# Editing a nanobody against MazF

The target is the mRNA interferase MazF from Clostridia.

Target sequence: MPAEIPRPGDIYRVSLEGTGHILRGPHYAVVVSDEPFNYLSTVVIVPLSTGARPATFRPELTFHGKVTRALPDQIRAVDKRRLKDFQGNVASTSFFMALQASLQDLLALN

Starting nanobody, numbered sequentially along the chain: QVQLQESGGGLVQPGGSLRLSCAASGDIFSDMAMGWYRQAPGHQRELVAVKYSGVVGAYTESVKGRFTISRDNARKMVYLQMNSLKPEDTAVYYCNADRYIVRYGRVYREDYWGQGTQVTVSS

This is the structural model for those sequences.
């Protein structure tokens, strides 16, 4: 059962909007914004993709039987109402720790 | 399926260095994080460092800048280079491999552990 307020590490299905090289269409995504900020109308997510190429910033998990990559380079805000089909929470996992490390590198926060 | 064997622990003075090694046997997949956990007496086991193949390493805050995790996928090895060691780094260090599987709205963990190697940092 999804939480009333999305939590960091929650996985939802979301229909993304984008043009050019920005991902669009239905994707699962990981919420990466911290819970106090998730009281706003939007949350920050990182999409998951089975088709993306490997990179030093794309940690992986098995999702619905397929190796799937987080795409921190496609990080974005989405309206909370677009979050559907809760798939579990990965906040306590080494995958999420690796995702956070990848975001730090990508965003030059070191 | 996956078996892990650590080596390289020992006694070292504060400020010293050690390199831990972990040999893996069995099938290692790209969605497996290889890593190191540690457990000191009276404490819970804590994640120290983790690395997916080809992805930057992630570290717990207390070891950032001092410890470096690396993987050699061809040899099925993972290493932890520990520099500037402190007495609070004293613990049994465990090699770990895990993967997270999302199915039917649930997250499952498969994990594998070595037997541990003692690291002692004493003045």
């Amino acid at each position: 059962m999804p939480a009333e307020i999305p939590r960091p590490g929650d996985i939802y299905r979301v229909s993304l909007e984008g043009t050019g090289h920005i991902l669009r269409g239905p994707h699962y995504a990981v919420v990466v914004s911290d819970e106090p900020f998730n009281y706003l109308s939007t949350v920050v997510i990182v999409p998951l993709s089975t088709g993306a190429r490997p990179a030093t910033f794309r940690p992986e998990l098995t999702f619905h039987g397929k190796v799937t990559r987080a795409l921190p380079d496609q990080i974005r805000a989405v309206d909370k109402r677009r979050l559907k089909d809760f798939q579990g929470n990965v906040a306590s996992t080494s995958f999420f720790m690796a995702l956070q490390a990848s975001l730090q590198d990508l965003l030059a926060l070191n | 399926q996956v078996q892990l064997q650590e080596s390289g622990g020992g006694l070292v003075q504060p400020g010293g260095s050690l390199r831990l090694s972990c040999a893996a046997s069995g099938d290692i997949f790209s969605d497996m994080a290889m890593g190191w956990y540690r457990q000191a007496p009276g404490h819970q086991r804590e994640l120290v460092a983790v690395k997916y193949s080809g992805v930057v390493g992630a570290y717990t805050e207390s070891v950032k800048g001092r410890f470096t995790i690396s993987r050699d996928n061809a040899r099925k090895m993972v290493y932890l280079q520990m520099n500037s060691l402190k007495p609070e780094d004293t613990a049994v260090y465990y090699c770990n491999a895990d993967r997270y599987i999302v199915r039917y709205g649930r997250v499952y963990r498969e994990d594998y552990w070595g037997q541990g190697t003692q690291v002692t940092v004493s003045s």

All structures and binding outcomes here are computer predictions, based on how a model scores the interface, and none is measured.

## Mutant 1

What happens when the nanobody takes three edits: valine 50 to tyrosine, glycine 54 to asparagine and arginine 106 to glutamine?

It is predicted to bind worse, so the start remains the incumbent, the best design so far. In CDR2, Val50 originally rests against target Ser94, while the other two positions only graze MazF. A ring may crowd that spot, but the mutant cannot be placed reliably.

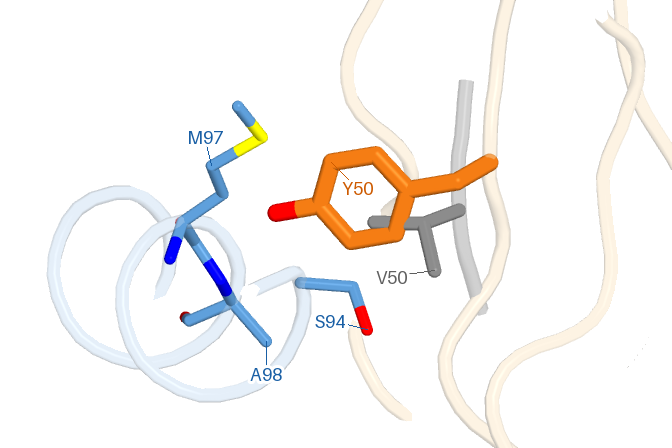
Valine 50 to tyrosine near target Ser94, Met97 and Ala98, with the old side chain gray, the new orange and the target blue. In every panel, a dashed line is a polar contact in that particular model; the discussion ignores those that don't recur across predictions.

## Mutant 2

How does valine 56 to isoleucine, in CDR2, fare?

The edit is computed to be favorable and is kept. The backbone hydrogen bond to target Thr56 survives, while packing shifts from that residue to the target's helical Ala101, Ser102 and Asp105. The extra carbon probably helps the side chain reach the helix.

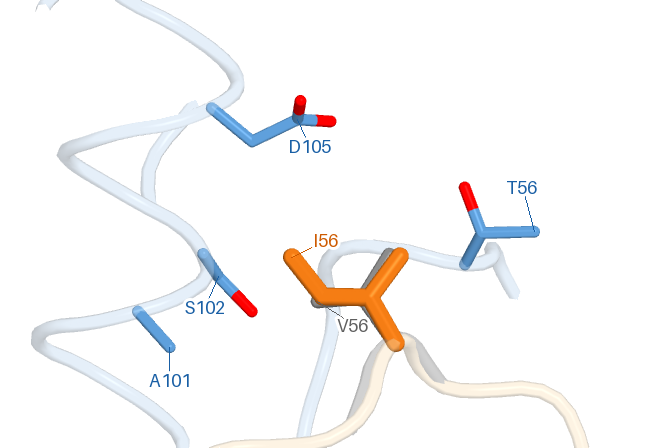
Valine 56 to isoleucine, with target Thr56, Ala101, Ser102 and Asp105.

## Mutant 3

What comes of valine 55 to threonine, aspartate 98 to glutamate and isoleucine 101 to valine?

This mutant is inferior by the score and is dropped. The three positions keep their respective target partners, Thr56, Ser94 and Thr62. The cost may lie elsewhere: binder Asp31 loses its hydrogen bond to the target's Thr62 backbone, and binder Tyr100 stops packing against target Ser94.

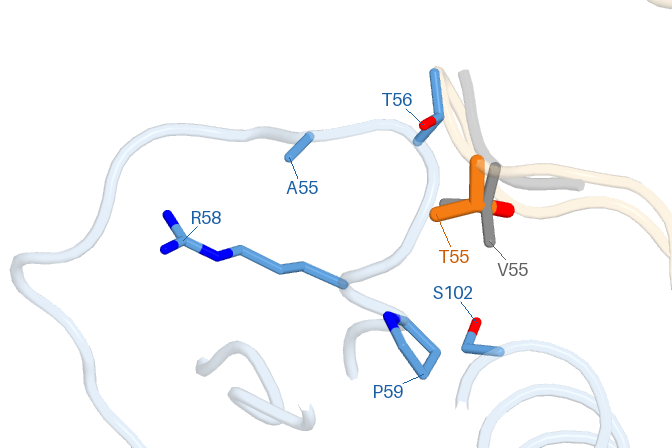
Valine 55 to threonine, near target Thr56, Arg58 and Pro59.

## Mutant 4

How does CDR3 respond to tyrosine 100 to tryptophan and valine 107 to tyrosine?

The pair is expected to reduce affinity sharply, and the incumbent stands. Binder Tyr100 hydrogen-bonds to the backbones of target Thr62 and Ser94, and binder Val107 lies against target Gly88 and Val90. Losing the hydroxyl at 100 or adding bulk could explain why no dependable complex emerges.

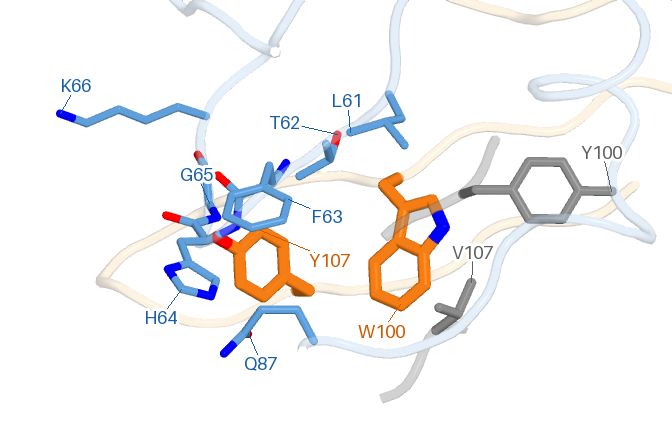
Tyrosine 100 to tryptophan and valine 107 to tyrosine, overlaid on the earlier pose near target Leu61 to Lys66 and Gln87.

## Mutant 5

What about serine 30 to isoleucine, isoleucine 101 to tyrosine and glycine 105 to valine?

Predicted binding is far worse, so none is kept. The edits remove the hydroxyl that bonds to target Glu60, put a ring beside target Thr62, and add a side chain where glycine skims target Phe86 to Gly88. With the mutant's placement uncertain, any could be responsible.

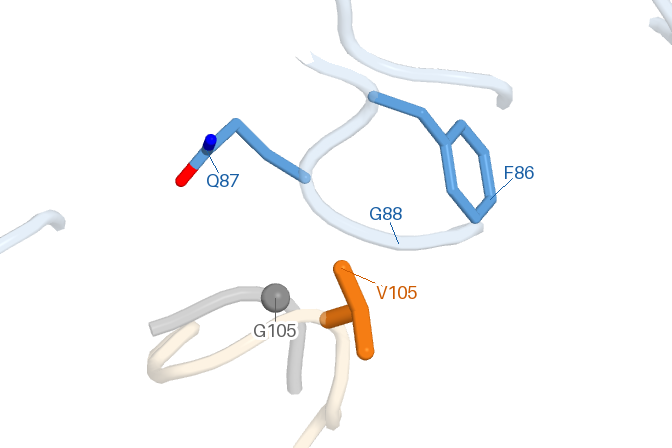
Glycine 105 to valine, beside target Phe86, Gln87 and Gly88.

## Mutant 6

What do aspartate 31 to tyrosine and glycine 54 to serine do?

They are computed to be strongly unfavorable and are discarded. Asp31, in CDR1, hydrogen-bonds to target Thr62 and nestles against target Glu60, Leu61 and Val67. Tyrosine may be too large there, although binder Gly54 could also matter, and there is no trustworthy structure to consult.

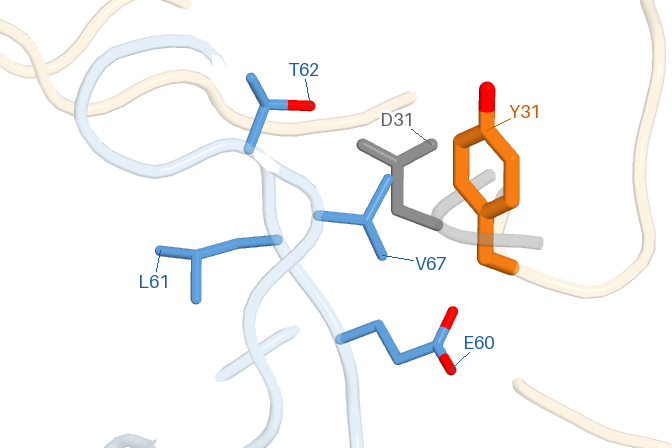
Aspartate 31 to tyrosine, with target Glu60, Leu61, Thr62 and Val67.

## Mutant 7

What follows from aspartate 31 to asparagine, aspartate 98 to glutamate and valine 102 to isoleucine?

Superior by the score, this mutant becomes the incumbent. In CDR3, Ile102 keeps the backbone bonds to target Thr62 and His64 and the contact with Phe63, while trading target Gln87 for the more hydrophobic Leu61. Binder Glu98 still bonds to target Ser94, now joined by binder Tyr52.

CDR1 loosens, with Asn31 giving up the bonds to target Thr62 and Ser30 its bond to target Glu60. The gains presumably outweigh this, but no single edit earns the credit, and Glu98 also appears in the inferior mutant 3.

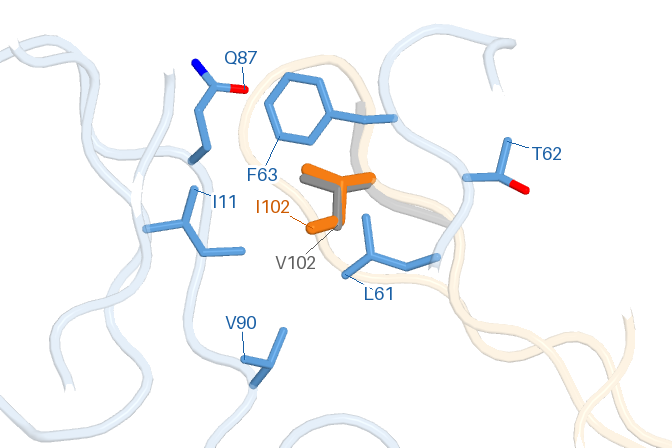
Valine 102 to isoleucine, among target Ile11, Leu61, Phe63 and Val90.

## Mutant 8

Does arginine 99 to serine, in CDR3, make a difference?

It is expected to reduce affinity greatly, so arginine stays. Binder Arg99 only brushes target Thr62, and serine makes no lasting contact. Binder Tyr52 leaves target Glu60, while binder Asn31 gains a bond to target Thr62. These small shifts do not explain the loss; perhaps arginine supports the loop's shape.

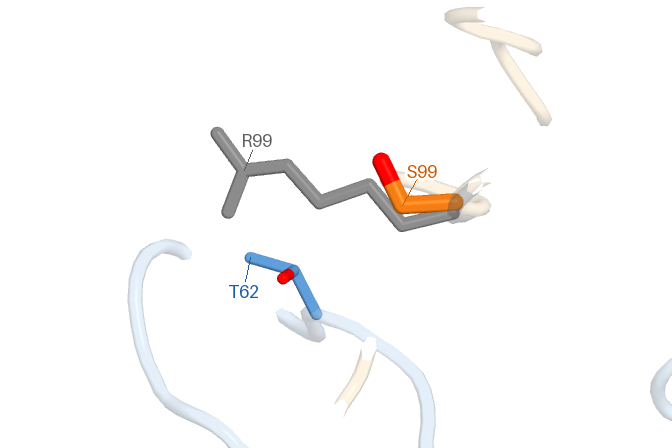
Arginine 99 to serine, beside target Thr62.

## Mutant 9

What is the effect of arginine 103 to aspartate with tyrosine 104 to glycine?

The pair is expected to enhance affinity and is carried forward. Both CDR3 positions are peripheral: Asp103 grazes target His64 as arginine does, and Gly104 has no persistent partner. However, binder Ile102 now reaches target Ile11, suggesting that the altered loop seats it more deeply.

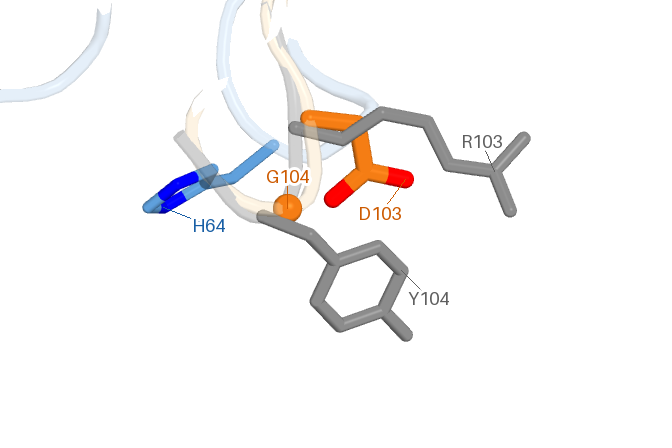
Arginine 103 to aspartate and tyrosine 104 to glycine, near target His64.

## Mutant 10

How do glutamate 98 to glutamine and glycine 105 to tyrosine compare with the incumbent?

The mutant is far inferior by the score and is set aside. Glutamine removes the charge from a hydrogen-bond partner of target Ser94, and tyrosine adds bulk near target Gln87 and Gly88. As in mutant 5, replacing binder Gly105 accompanies an unresolved binding mode, hinting that the loop needs glycine.

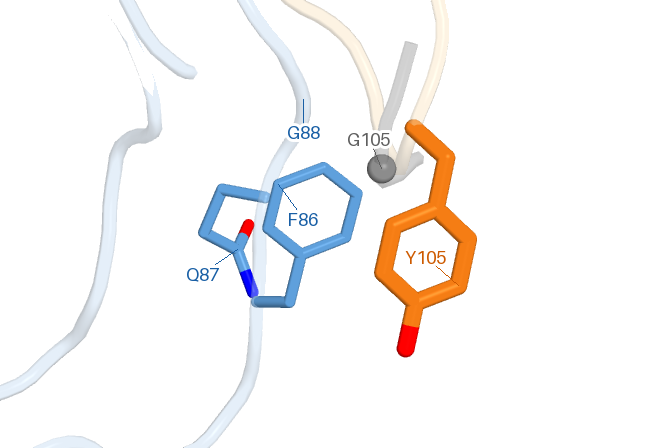
Glycine 105 to tyrosine, beside target Phe86, Gln87 and Gly88.

## Mutant 11

What happens with glutamate 98 to aspartate and tyrosine 100 to phenylalanine?

The nanobody is predicted to bind much worse, and neither edit stays. Binder Asp98 still bonds to target Ser94, but Phe100, lacking the hydroxyl, loses both the bond to that serine's backbone and the packing against it. Binder Tyr52 also releases Ser94, and binder Ile56 leaves target Ala101. The weakened network around the serine is a plausible cause.

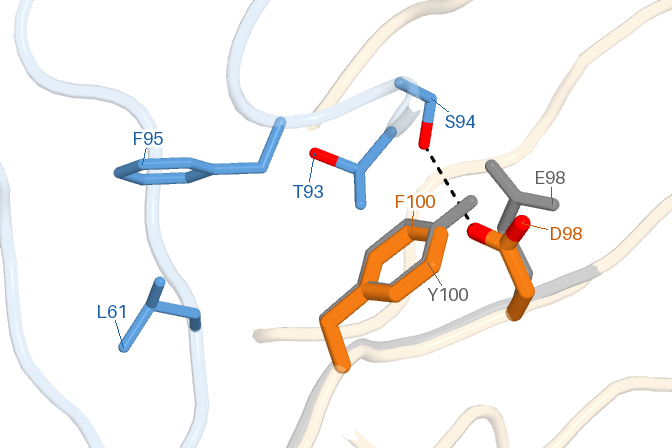
Tyrosine 100 to phenylalanine and glutamate 98 to aspartate, with target Leu61, Thr93, Ser94 and Phe95.

## Mutant 12

Where do arginine 99 to methionine, isoleucine 101 to leucine and aspartate 103 to asparagine lead?

The set is computed to be highly unfavorable, leaving the incumbent in place. The edited residues keep their contacts, yet binder Tyr52 parts from target Ser94 and binder Ile56 from target Ala101. The effect seems indirect and, as in mutant 8, may involve losing the arginine.

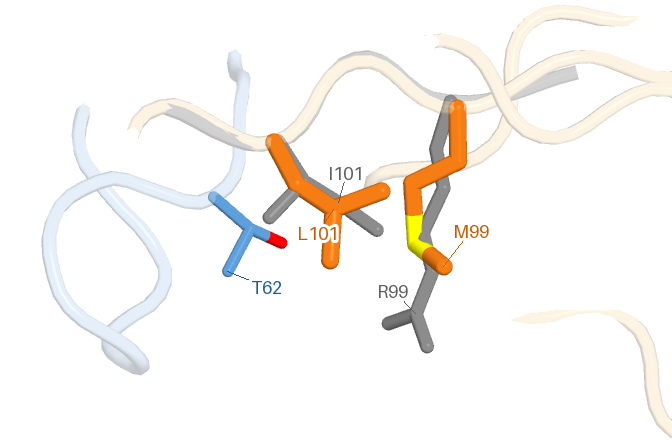
Isoleucine 101 to leucine and arginine 99 to methionine, around target Thr62.

## Mutant 13

What results from asparagine 31 to tryptophan, alanine 58 to methionine and isoleucine 102 to leucine?

By the score the result is far inferior, and it is rejected. Binder Asn31 sits against target Glu60 and Val67, and binder Ala58 against target Met97. Much larger residues may not fit these sites, though the model settles on no reliable arrangement.

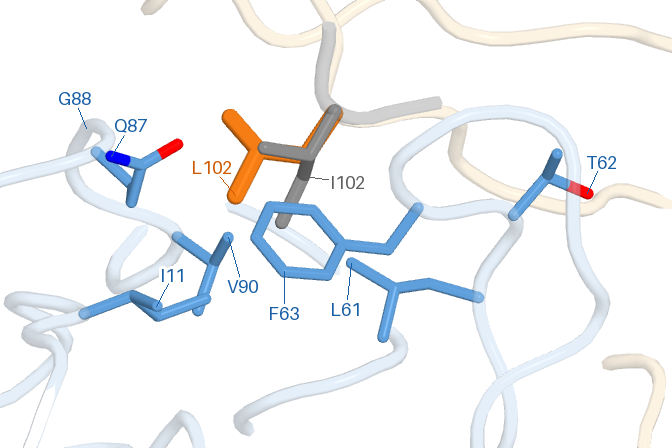
Isoleucine 102 to leucine, near target Ile11, Leu61, Phe63 and Gly88.

## Mutant 14

What if isoleucine 102 to leucine comes with asparagine 31 to lysine?

Binding is predicted to be worse, and the incumbent holds. Binder Leu102 retains the backbone bonds but swaps target Leu61 for Gln87, while binder Lys31 loses touch with target Glu60 and Val67. Either loss could matter. Since leucine can be accommodated here, the steeper fall of mutant 13 probably involves its other edits.

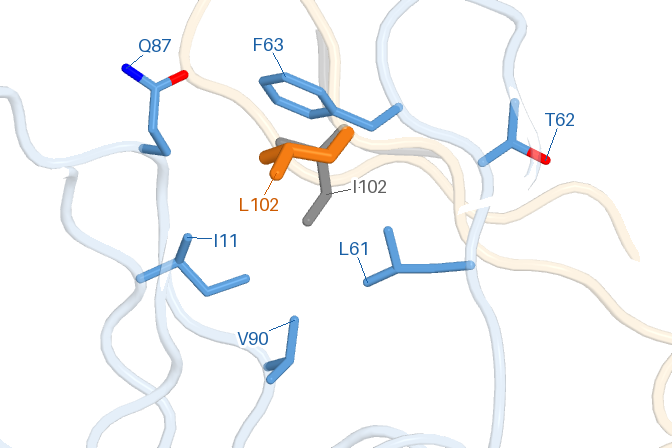
Isoleucine 102 to leucine, with target Ile11, Leu61, Phe63 and Gln87.

## Mutant 15

How do alanine 33 to valine and valine 107 to isoleucine turn out?

A large reduction in affinity is expected, so both are dropped. Ala33, in CDR1, lies just within reach of target Ser94, and binder Val107 meets target Gly88 and Val90. No convincing complex forms in the model, suggesting little spare room at one or both sites.

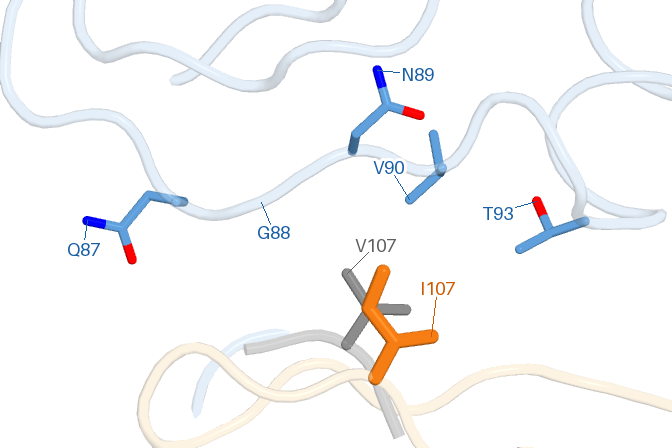
Valine 107 to isoleucine, near target Gly88, Val90 and Thr93.

## Mutant 16

What do asparagine 31 to threonine, valine 55 to proline and isoleucine 56 to glutamate bring?

Together they are computed to be very unfavorable and are not adopted. Proline may distort CDR2 beside its backbone bond to target Thr56, and glutamate would bring negative charge toward target Asp105. Both ideas are tentative because the mutant's position on MazF is uncertain.

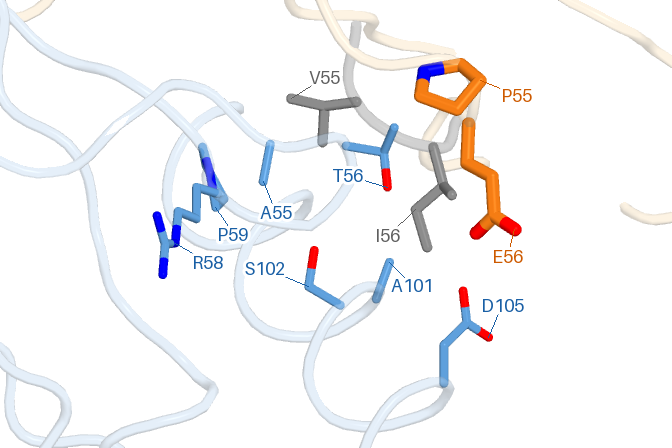
Isoleucine 56 to glutamate and valine 55 to proline, near target Thr56, Pro59, Ala101 and Asp105.

## The resulting design and what MazF favors

Mutant 9 is the best overall and is predicted to bind far better than the start. Its retained edits give it Asn31, Ile56, Glu98, Ile102, Asp103 and Gly104.

Final sequence: QVQLQESGGGLVQPGGSLRLSCAASGDIFSNMAMGWYRQAPGHQRELVAVKYSGVIGAYTESVKGRFTISRDNARKMVYLQMNSLKPEDTAVYYCNAERYIIDGGRVYREDYWGQGTQVTVSS

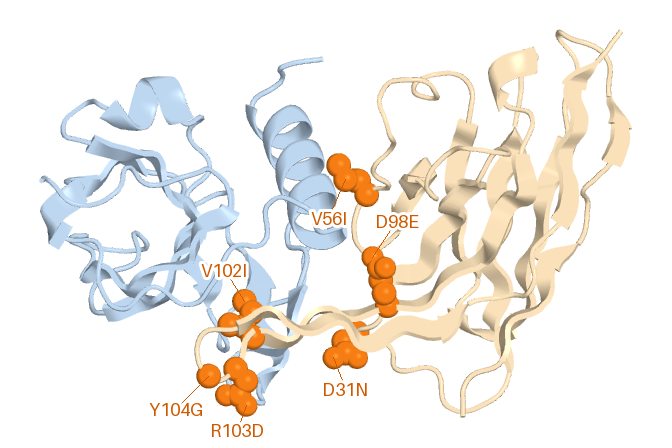
The final complex, with MazF pale blue, the nanobody pale orange and side chains that differ from the start as orange spheres.

The predictions favor a binder whose backbone pairs with target Thr56, Thr62 and His64 through positions 56, 100 and 102. They favor isoleucine at 56, against the target helix, and at 102, against the target's hydrophobic Ile11, Leu61 and Phe63. Target Ser94 is best served by hydrogen-bonding side chains: binder Tyr52, Glu98 and Tyr100.

Only the benefit of Ile56 and the value of keeping Arg99 rest on single edits. Combined edits suggest keeping the binder's Asp103 and Gly104 together and preserving the Tyr100 hydroxyl. They also argue for avoiding large side chains at 31, extra bulk at 105 and 107, and negative charge at 56.